Target: STAS domain-containing protein from an Acidobacteriota bacterium (the sequence may represent one domain).

Target sequence: MLRITRTDTNTEQKLILEGRLTRPWTADLASHWKETRCAHPERKFVVDLRGVVRIDSAGESVLALMKADGAEFLARGIRMRHLVRDLEMEAQEKDCSGGRTVGHSISTDEAHK

Starting binder sequence: SSLDEAEAALEALIRAQRRRWRRIQRVFRRLLRRNAGGGDGDEATEDIRYAFPIAMLFYMDIIKKLKKKLKKVRKKKKKSNS

Computed backbone of the complex, before any changes:
């Protein structure tokens, strides 16, 4: 189960996530993402992951799109901070004109680049 | 000066939304390619098949609204400059 709480200020909109960021709850996250972004597109968008205790590949993929959207993530603990760093690197990655190599759980930004 | 500032702010905000949307498209393509080796993975791509159209719709709506505001500011500037 995933609990999603919105808190807004004049300068930021925040989604606070608690529990399991896994299928099928990722659909709820996508809906809150849309609602938040439509409300105040000029405000900073923050996603607080400090209460997330489990995440699957579905959750990681939605977060990757949200990071590309410009979300700032708040994370706690070594594993979640590593995930956030990987998502940030993925979002900043430029167009790939070379092939990509896949063979590892975190190998999306590969040896070629 | 306040109309100039409003115009510039709206132009910058629209450019920022377009840049973010292009970045979402790049990340989406990479996620699809990463999962392609998984056999067209109905399950492997299901997660982003939801989220990507949702983002597309909200970007279209956001930019449309900002363009309307920009058009109004430009009309006011033309009137005040004439």
């Amino acid at each position: 189960m995933l609990r999603i709480t919105r808190t807004d200020t004049n300068t930021e909109q925040k989604l606070i996530l608690e529990g399991r960021l896994t299928r099928p709850w990722t659909a709820d996250l996508a809906s809150h993402w849309k609602e938040t972004r439509c409300a105040h597109p000029e405000r900073k968008f923050v996603v607080d992951l400090r209460g997330v205790v489990r995440i699957d590949s579905a959750g990681e993929s939605v977060l990757a799109l949200m990071k590309a959207d410009g979300a700032e993530f708040l994370a706690r603990g070594i594993r979640m901070r590593h995930l956030v760093r990987d998502l940030e690197m993925e979002a900043q990655e430029k167009d790939c004109s070379g092939g990509r190599t896949v063979g590892h759980s975190i190998s999306t930004d590969e040896a070629h680049k | 000066s306040s109309l100039d500032e409003a115009e510039a702010a709206l132009e910058a905000l629209i450019r920022a939304q377009r840049r973010r949307w292009r970045r979402i498209q790049r990340v989406f393509r990479r996620l699809l390619r990463r999962n392609a080796g998984g056999g067209d993975g109905d399950e492997a791509t299901e997660d982003i098949r939801y989220a990507f159209p949702i983002a597309m719709l909200f970007y279209m709506d956001i930019i449309k609204k900002l363009k309307k505001k920009l058009k109004k500011v430009r009309k006011k500037k033309k009137k005040s400059n004439s």

All structures and binding effects described here were computed, and none was measured.

## Mutant 1

I24K+Y59P was made in the starting binder, the initial working design. I24 lay against target A68 and D69, while Y59 hydrogen-bonded to target R37 and D69. The pair seemed to diminish predicted affinity and was discarded. K24 formed a salt bridge with D69, but P59 lost contact, and binder Q17 and R20 lost polar links to R37 and D69, respectively. Proline may also have distorted the second helix.

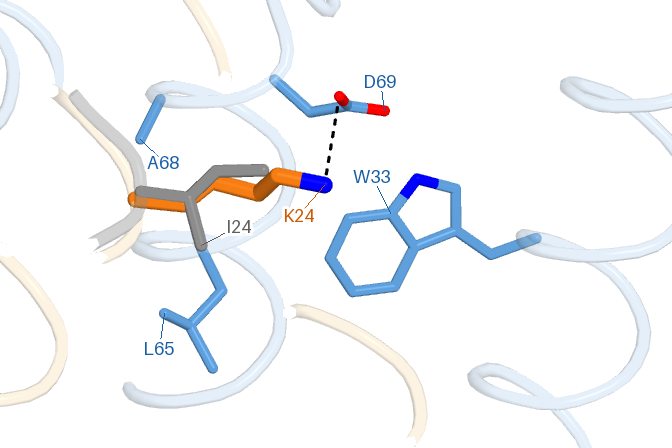
I24K beside target W33, A68 and D69, with the old side chain gray, the new one orange and target residues blue. Here and below, any dashes link polar atoms that lie close in one sampled model; a bond that most other predictions lack is treated as absent in the text.

## Mutant 2

In E43D+D47Y+Y59K, E43 had bonded through its backbone to target R23, D47 had paired with that arginine, and Y59 had bridged target R37 and D69. Predicted binding moved in neither direction, and the working design stood. D43 took over the R23 salt bridge, and Y47 reached target T26, A27 and V62. K59 paired with D69 but sat near the like-charged R37, and binder R20 lost its bonds to D69. Gains and losses probably cancelled.

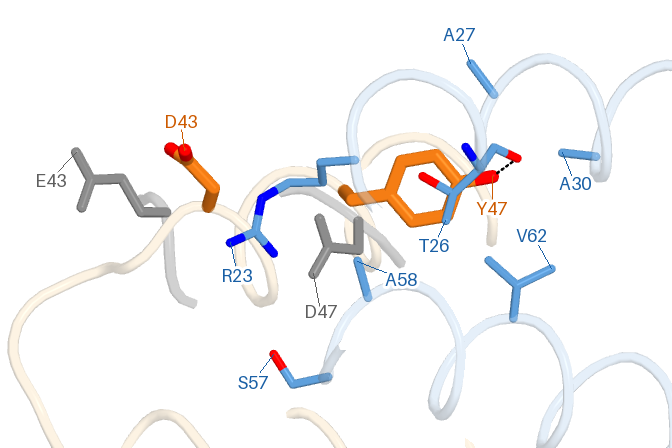
D47Y and E43D near target R23, T26, A27 and V62.

## Mutant 3

R20N replaced a first-helix arginine that bonded to both the side chain and backbone of target D69, close to target R37. The swap gave a stronger predicted binder, which became the working design. N20 kept the backbone hydrogen bond and gave up the salt bridge. Relief of repulsion from R37 apparently outweighed the lost ion pair.

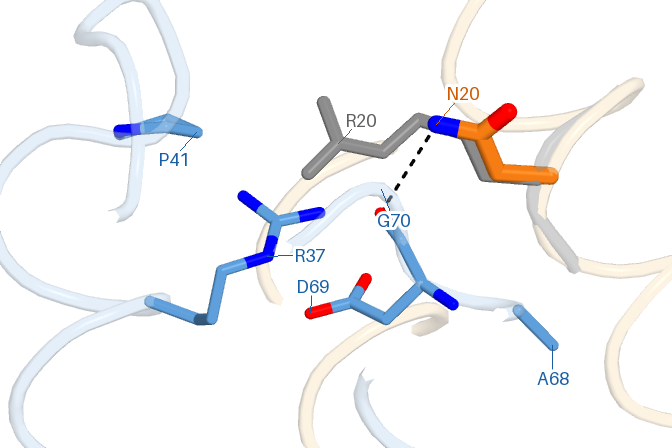
R20N near target R37, A68 and D69.

## Mutant 4

E46D+I62A shortened two second-helix residues: E46, which grazed target R23, and I62, which rested against target R37, C38 and P41. Predicted affinity fell sharply, and the pair was dropped. Neither replacement held a contact, and binder Y59 lost its hydrogen bond to R37. Removal of the isoleucine's nonpolar bulk was the likelier cause, since E46 had touched so little.

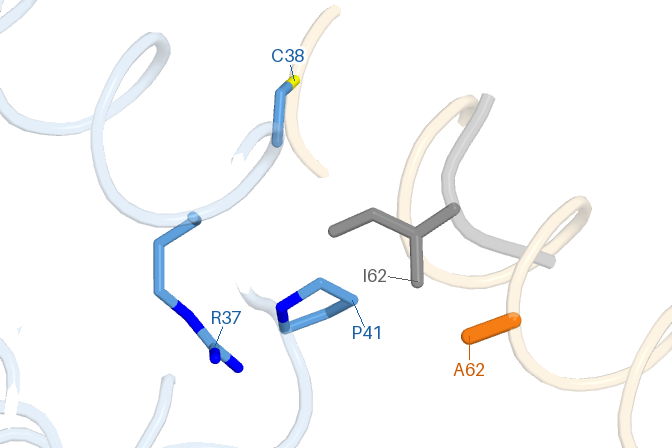
I62A with target R37, C38 and P41.

## Mutant 5

E43W+D47A+F58H altered both acids then paired with target R23, along with a phenylalanine covering target W33, K34, R37 and C38. The direction of predicted binding was steeply downward, so none was kept. Both salt bridges vanished, and H58 retained only R37 and C38. Binder Y59 and I62 also lost interactions with R37. Lost charge pairing and a smaller, more polar ring at position 58 could each have contributed.

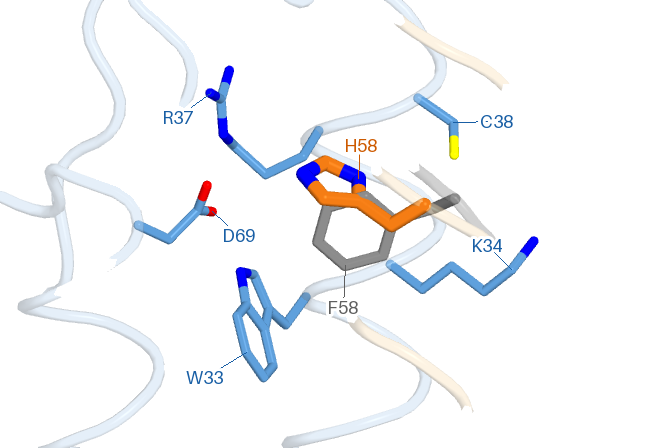
F58H beside target W33, K34, R37 and C38.

## Mutant 6

D42E lengthened an acid in the binder's loop that had no lasting contact with the target. The swap left an equally good predicted binder and was not adopted. E42 also stayed clear of the target, which probably explained the indifference.

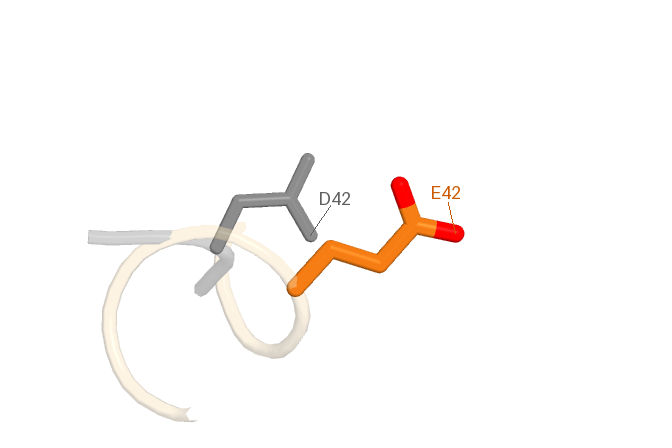
D42E, with no target residue near enough to be shown.

## Mutant 7

R34N replaced a first-helix arginine that formed a salt bridge with target E90. It seemed to leave predicted affinity intact, and R34 was retained. N34 made no persistent contact. The ion pair evidently added little, as is common where water competes for the charges.

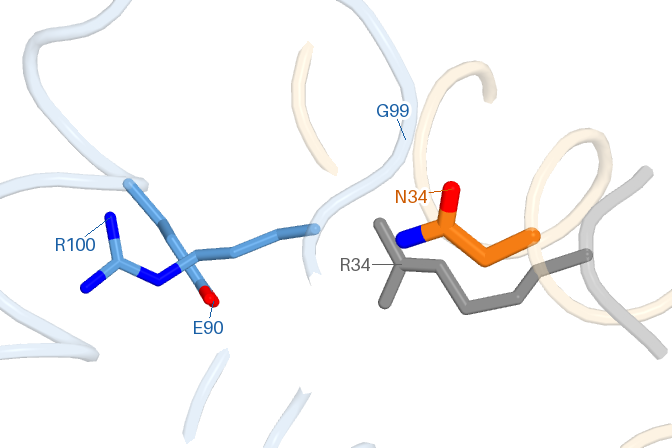
R34N near target E90 and R100.

## Mutant 8

A44G+I62W changed an alanine touching target S57 and the isoleucine on target R37, C38 and P41. Predicted binding went strongly downward, and the mutant was set aside. G44 lost contact and W62 touched only P41. Binder F58 also left target W33 and K34, and binder L13 left target E42. The indole may have been too large to seat, while glycine may have loosened the helix.

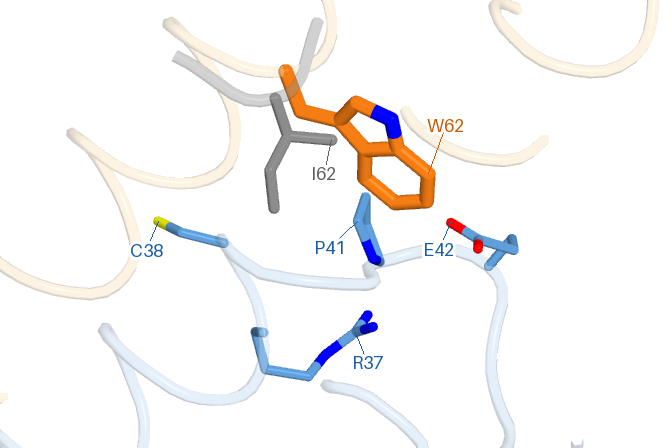
I62W near target R37, C38, P41 and E42.

## Mutant 9

L13F+L31A changed two first-helix leucines, L13 against target E42 and L31 against target S61 and L65. The swaps produced a weaker predicted binder and were not carried forward. F13 added a contact with target P41, whereas A31 no longer reached the target. Lost hydrophobic cover of L65 was plausible as a cause, although a poor fit of F13 could not be excluded.

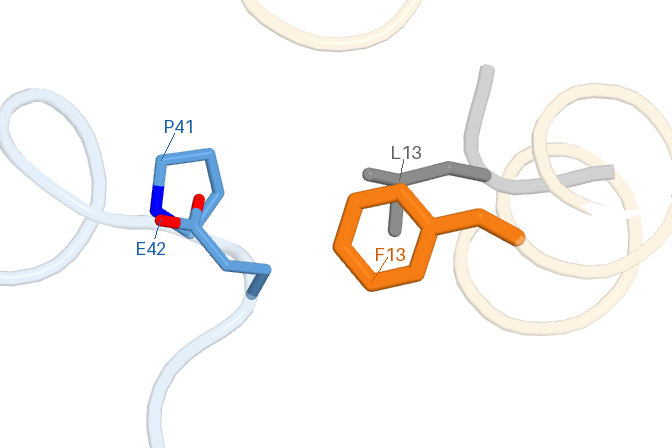
L13F beside target P41 and E42.

## Mutant 10

R26K+A44N+I48E affected a salt bridge from R26 to target D95, the contact of A44 with target S57, and those of I48 with target S61 and L65. Predicted affinity appeared unchanged, as did the working design. K26 disengaged, N44 only brushed S57, and E48 left L65 but hydrogen-bonded to S61. The new bond may have offset the losses, or the original contacts were minor.

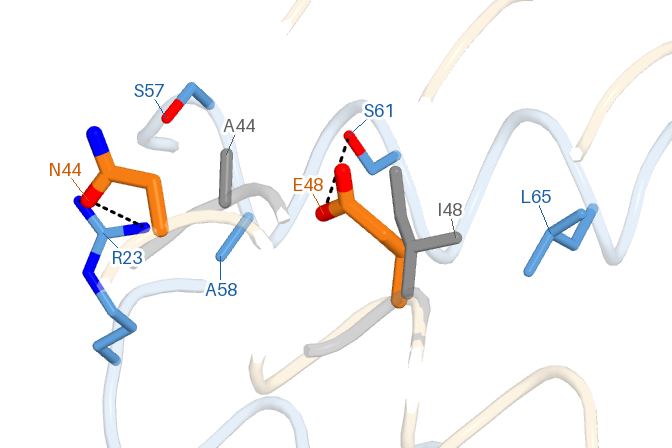
I48E and A44N near target S57, S61 and L65.

## Mutant 11

Q25N+F58M+K65Q combined changes at two positions lacking stable contacts, 25 and 65, with replacement of the ring on target W33, K34, R37 and C38. The direction of predicted binding was upward, and all three entered the working design. N25 remained unengaged, and M58 preserved the ring's contacts. Q65 hydrogen-bonded to the C38 backbone and touched target P41, while binder D61 also reached C38. The flexible methionine or the neutral amide may have improved the fit, but neither was tested alone.

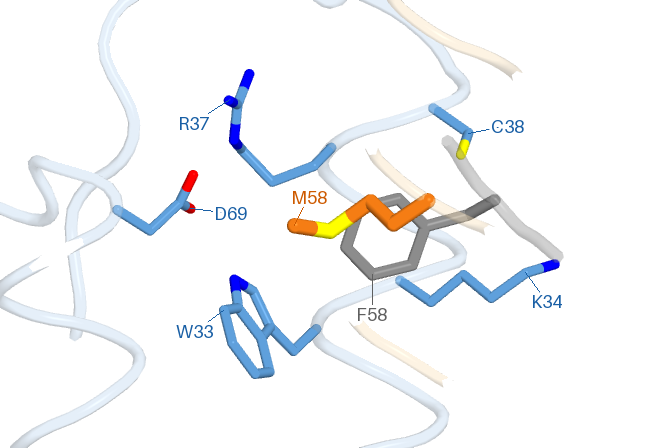
F58M with target W33, K34, R37 and C38.

## Mutant 12

A51Y+P53G changed second-helix residues A51, which only skimmed target A30 and L65, and P53, which had no consistent target contact. Swapping them in yielded a stronger predicted binder, the new working design. Y51 hydrogen-bonded to target T26 and lay against target S61 and V62. The binder shifted, bringing its R29 onto target V102 while its D47 left target A58 and its I48 left S61. Tyrosine probably filled underused space, although removing a helical proline may also have helped.

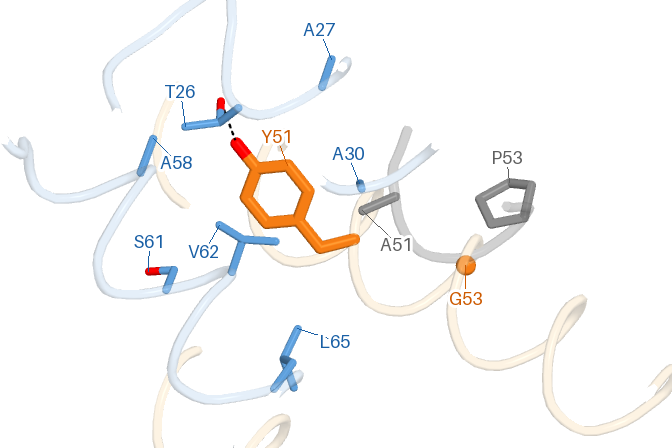
A51Y and P53G near target T26, A30, S61, V62 and L65.

## Mutant 13

In R30Q+Y59I+I63R, R30 had hydrogen-bonded to the backbone of target E90 and E93, Y59 had bridged target R37 and D69, and I63 had made no regular target contact. The set seemed to diminish predicted affinity greatly and was rejected. The mutant could not be placed reliably on the target, so its contacts were unknown. Loss of either set of hydrogen bonds, or disturbance of the fold by R63, might have been responsible.

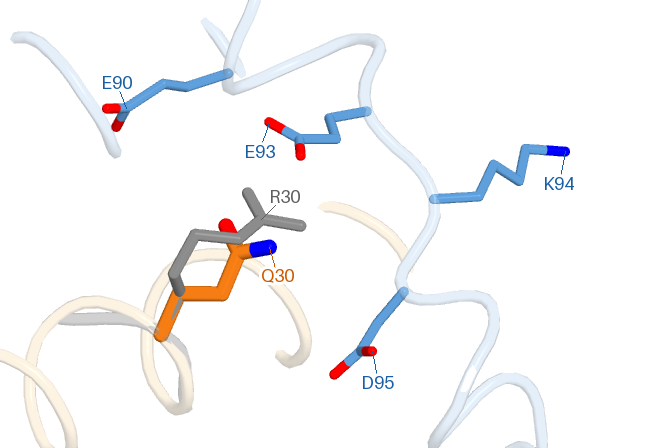
R30Q near target E90, E93, K94 and D95, with the mutant superimposed on the working design's pose.

## Mutant 14

I62W was next made alone, again replacing the isoleucine on target R37, C38 and P41. Predicted binding moved downward, and I62 stayed. W62 kept R37 and P41 but missed C38, and the binder shifted. Despite new contacts from its Y51 and I54, its L13, Q17 and N20 lost their interactions with target E42, R37 and D69, respectively. Together with mutants 4 and 8, this suggested a site suited to a medium-sized side chain.

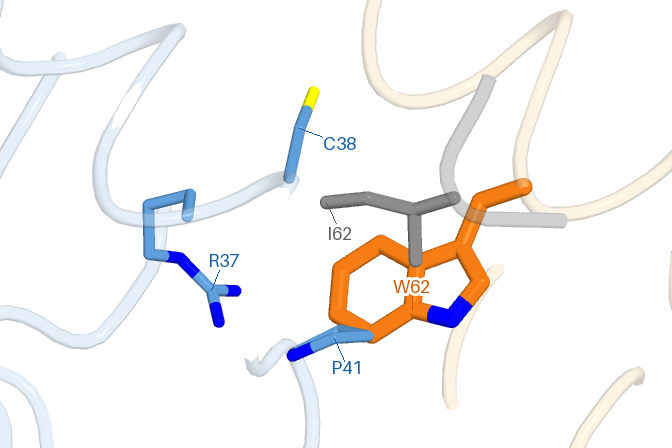
I62W beside target R37, C38 and P41.

## Mutant 15

E43F+D47E+K67R changed the two acids paired with target R23 and a lysine that lightly touched target E110. The result was an equally good predicted binder, which was not adopted. F43 and R67 made no lasting contacts, but E47 maintained a salt bridge to R23. Considering mutants 2 and 5 as well, a single acid there appeared sufficient.

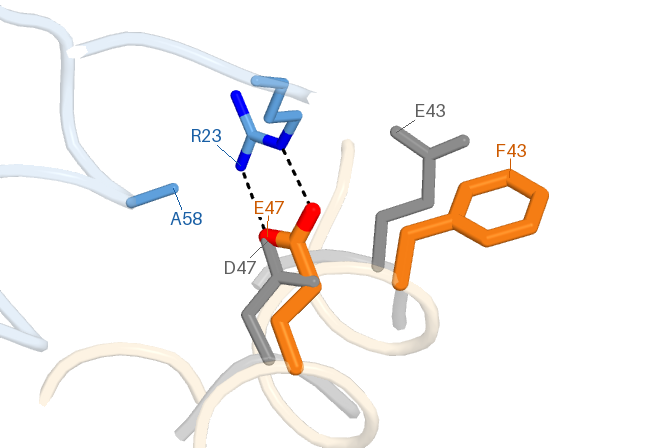
D47E and E43F near target R23 and A58.

## Mutant 16

R18F+L31V replaced R18, which did not engage the target, and L31, which lay on target S61 and L65. The pair seemed to leave predicted affinity intact and was not retained. F18 stayed off the interface, and V31 only grazed S61 and target E90. Binder I48 regained contact with S61 and L65, perhaps compensating in a way not seen with A31 in mutant 9.

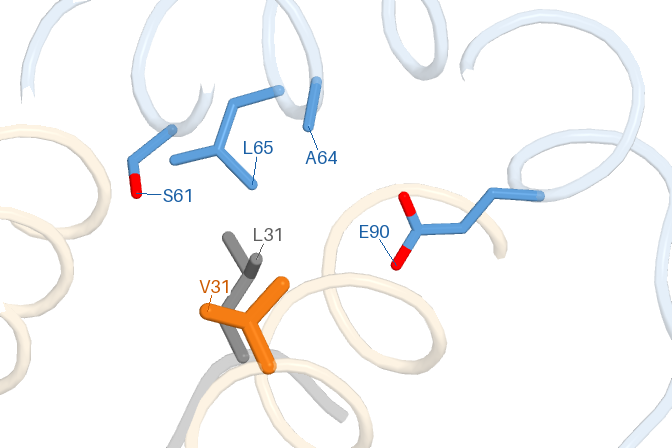
L31V near target S61, L65 and E90.

## Final design

Mutant 12 was the best design overall. It carried R20N+Q25N+A51Y+P53G+F58M+K65Q, had a confidently modelled interface and was predicted to bind far better than the starting binder.

Final sequence: SSLDEAEAALEALIRAQRRNWRRINRVFRRLLRRNAGGGDGDEATEDIRYYFGIAMLMYMDIIKQLKKKLKKVRKKKKKSNS

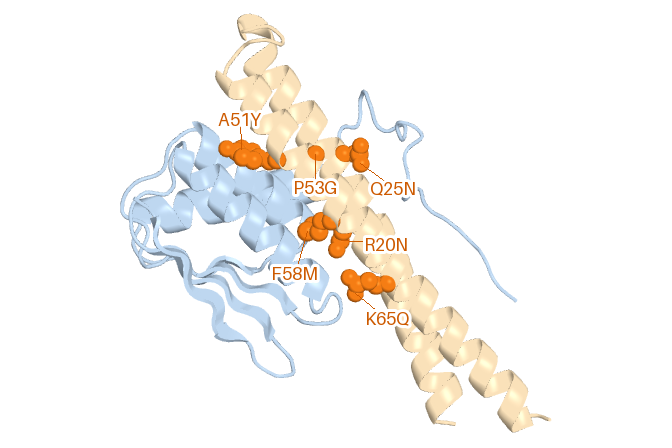
The final complex, with the target pale blue, the binder pale orange and side chains that differ from the start as orange spheres.

The predictions favored nonpolar cover of target W33, K34, R37, C38 and P41, supplied by methionine at binder position 58 and isoleucine at 62. Around this patch they favored neutral hydrogen-bonding residues: N20 to the backbone of target D69, Q65 to the backbone of target C38, and Y51 to target T26, with its ring against target S61 and V62. Of these, only N20 was tested in isolation.

The best model also kept binder Y59 between target R37 and D69, binder R30 on the backbone of target E90 and E93, and binder I24, V27 and L31 along target A64, L65, A68 and D69. Their individual contributions were unresolved. One acid facing target R23 appeared enough, and the salt bridge from binder R34 was dispensable.

The predictions disfavored arginine at binder position 20, beside target R37, and tryptophan at 62. On the weaker evidence of combined mutations, they also argued against alanine at 31 or 62, histidine at 58, proline or isoleucine at 59, and removing both acids at 43 and 47.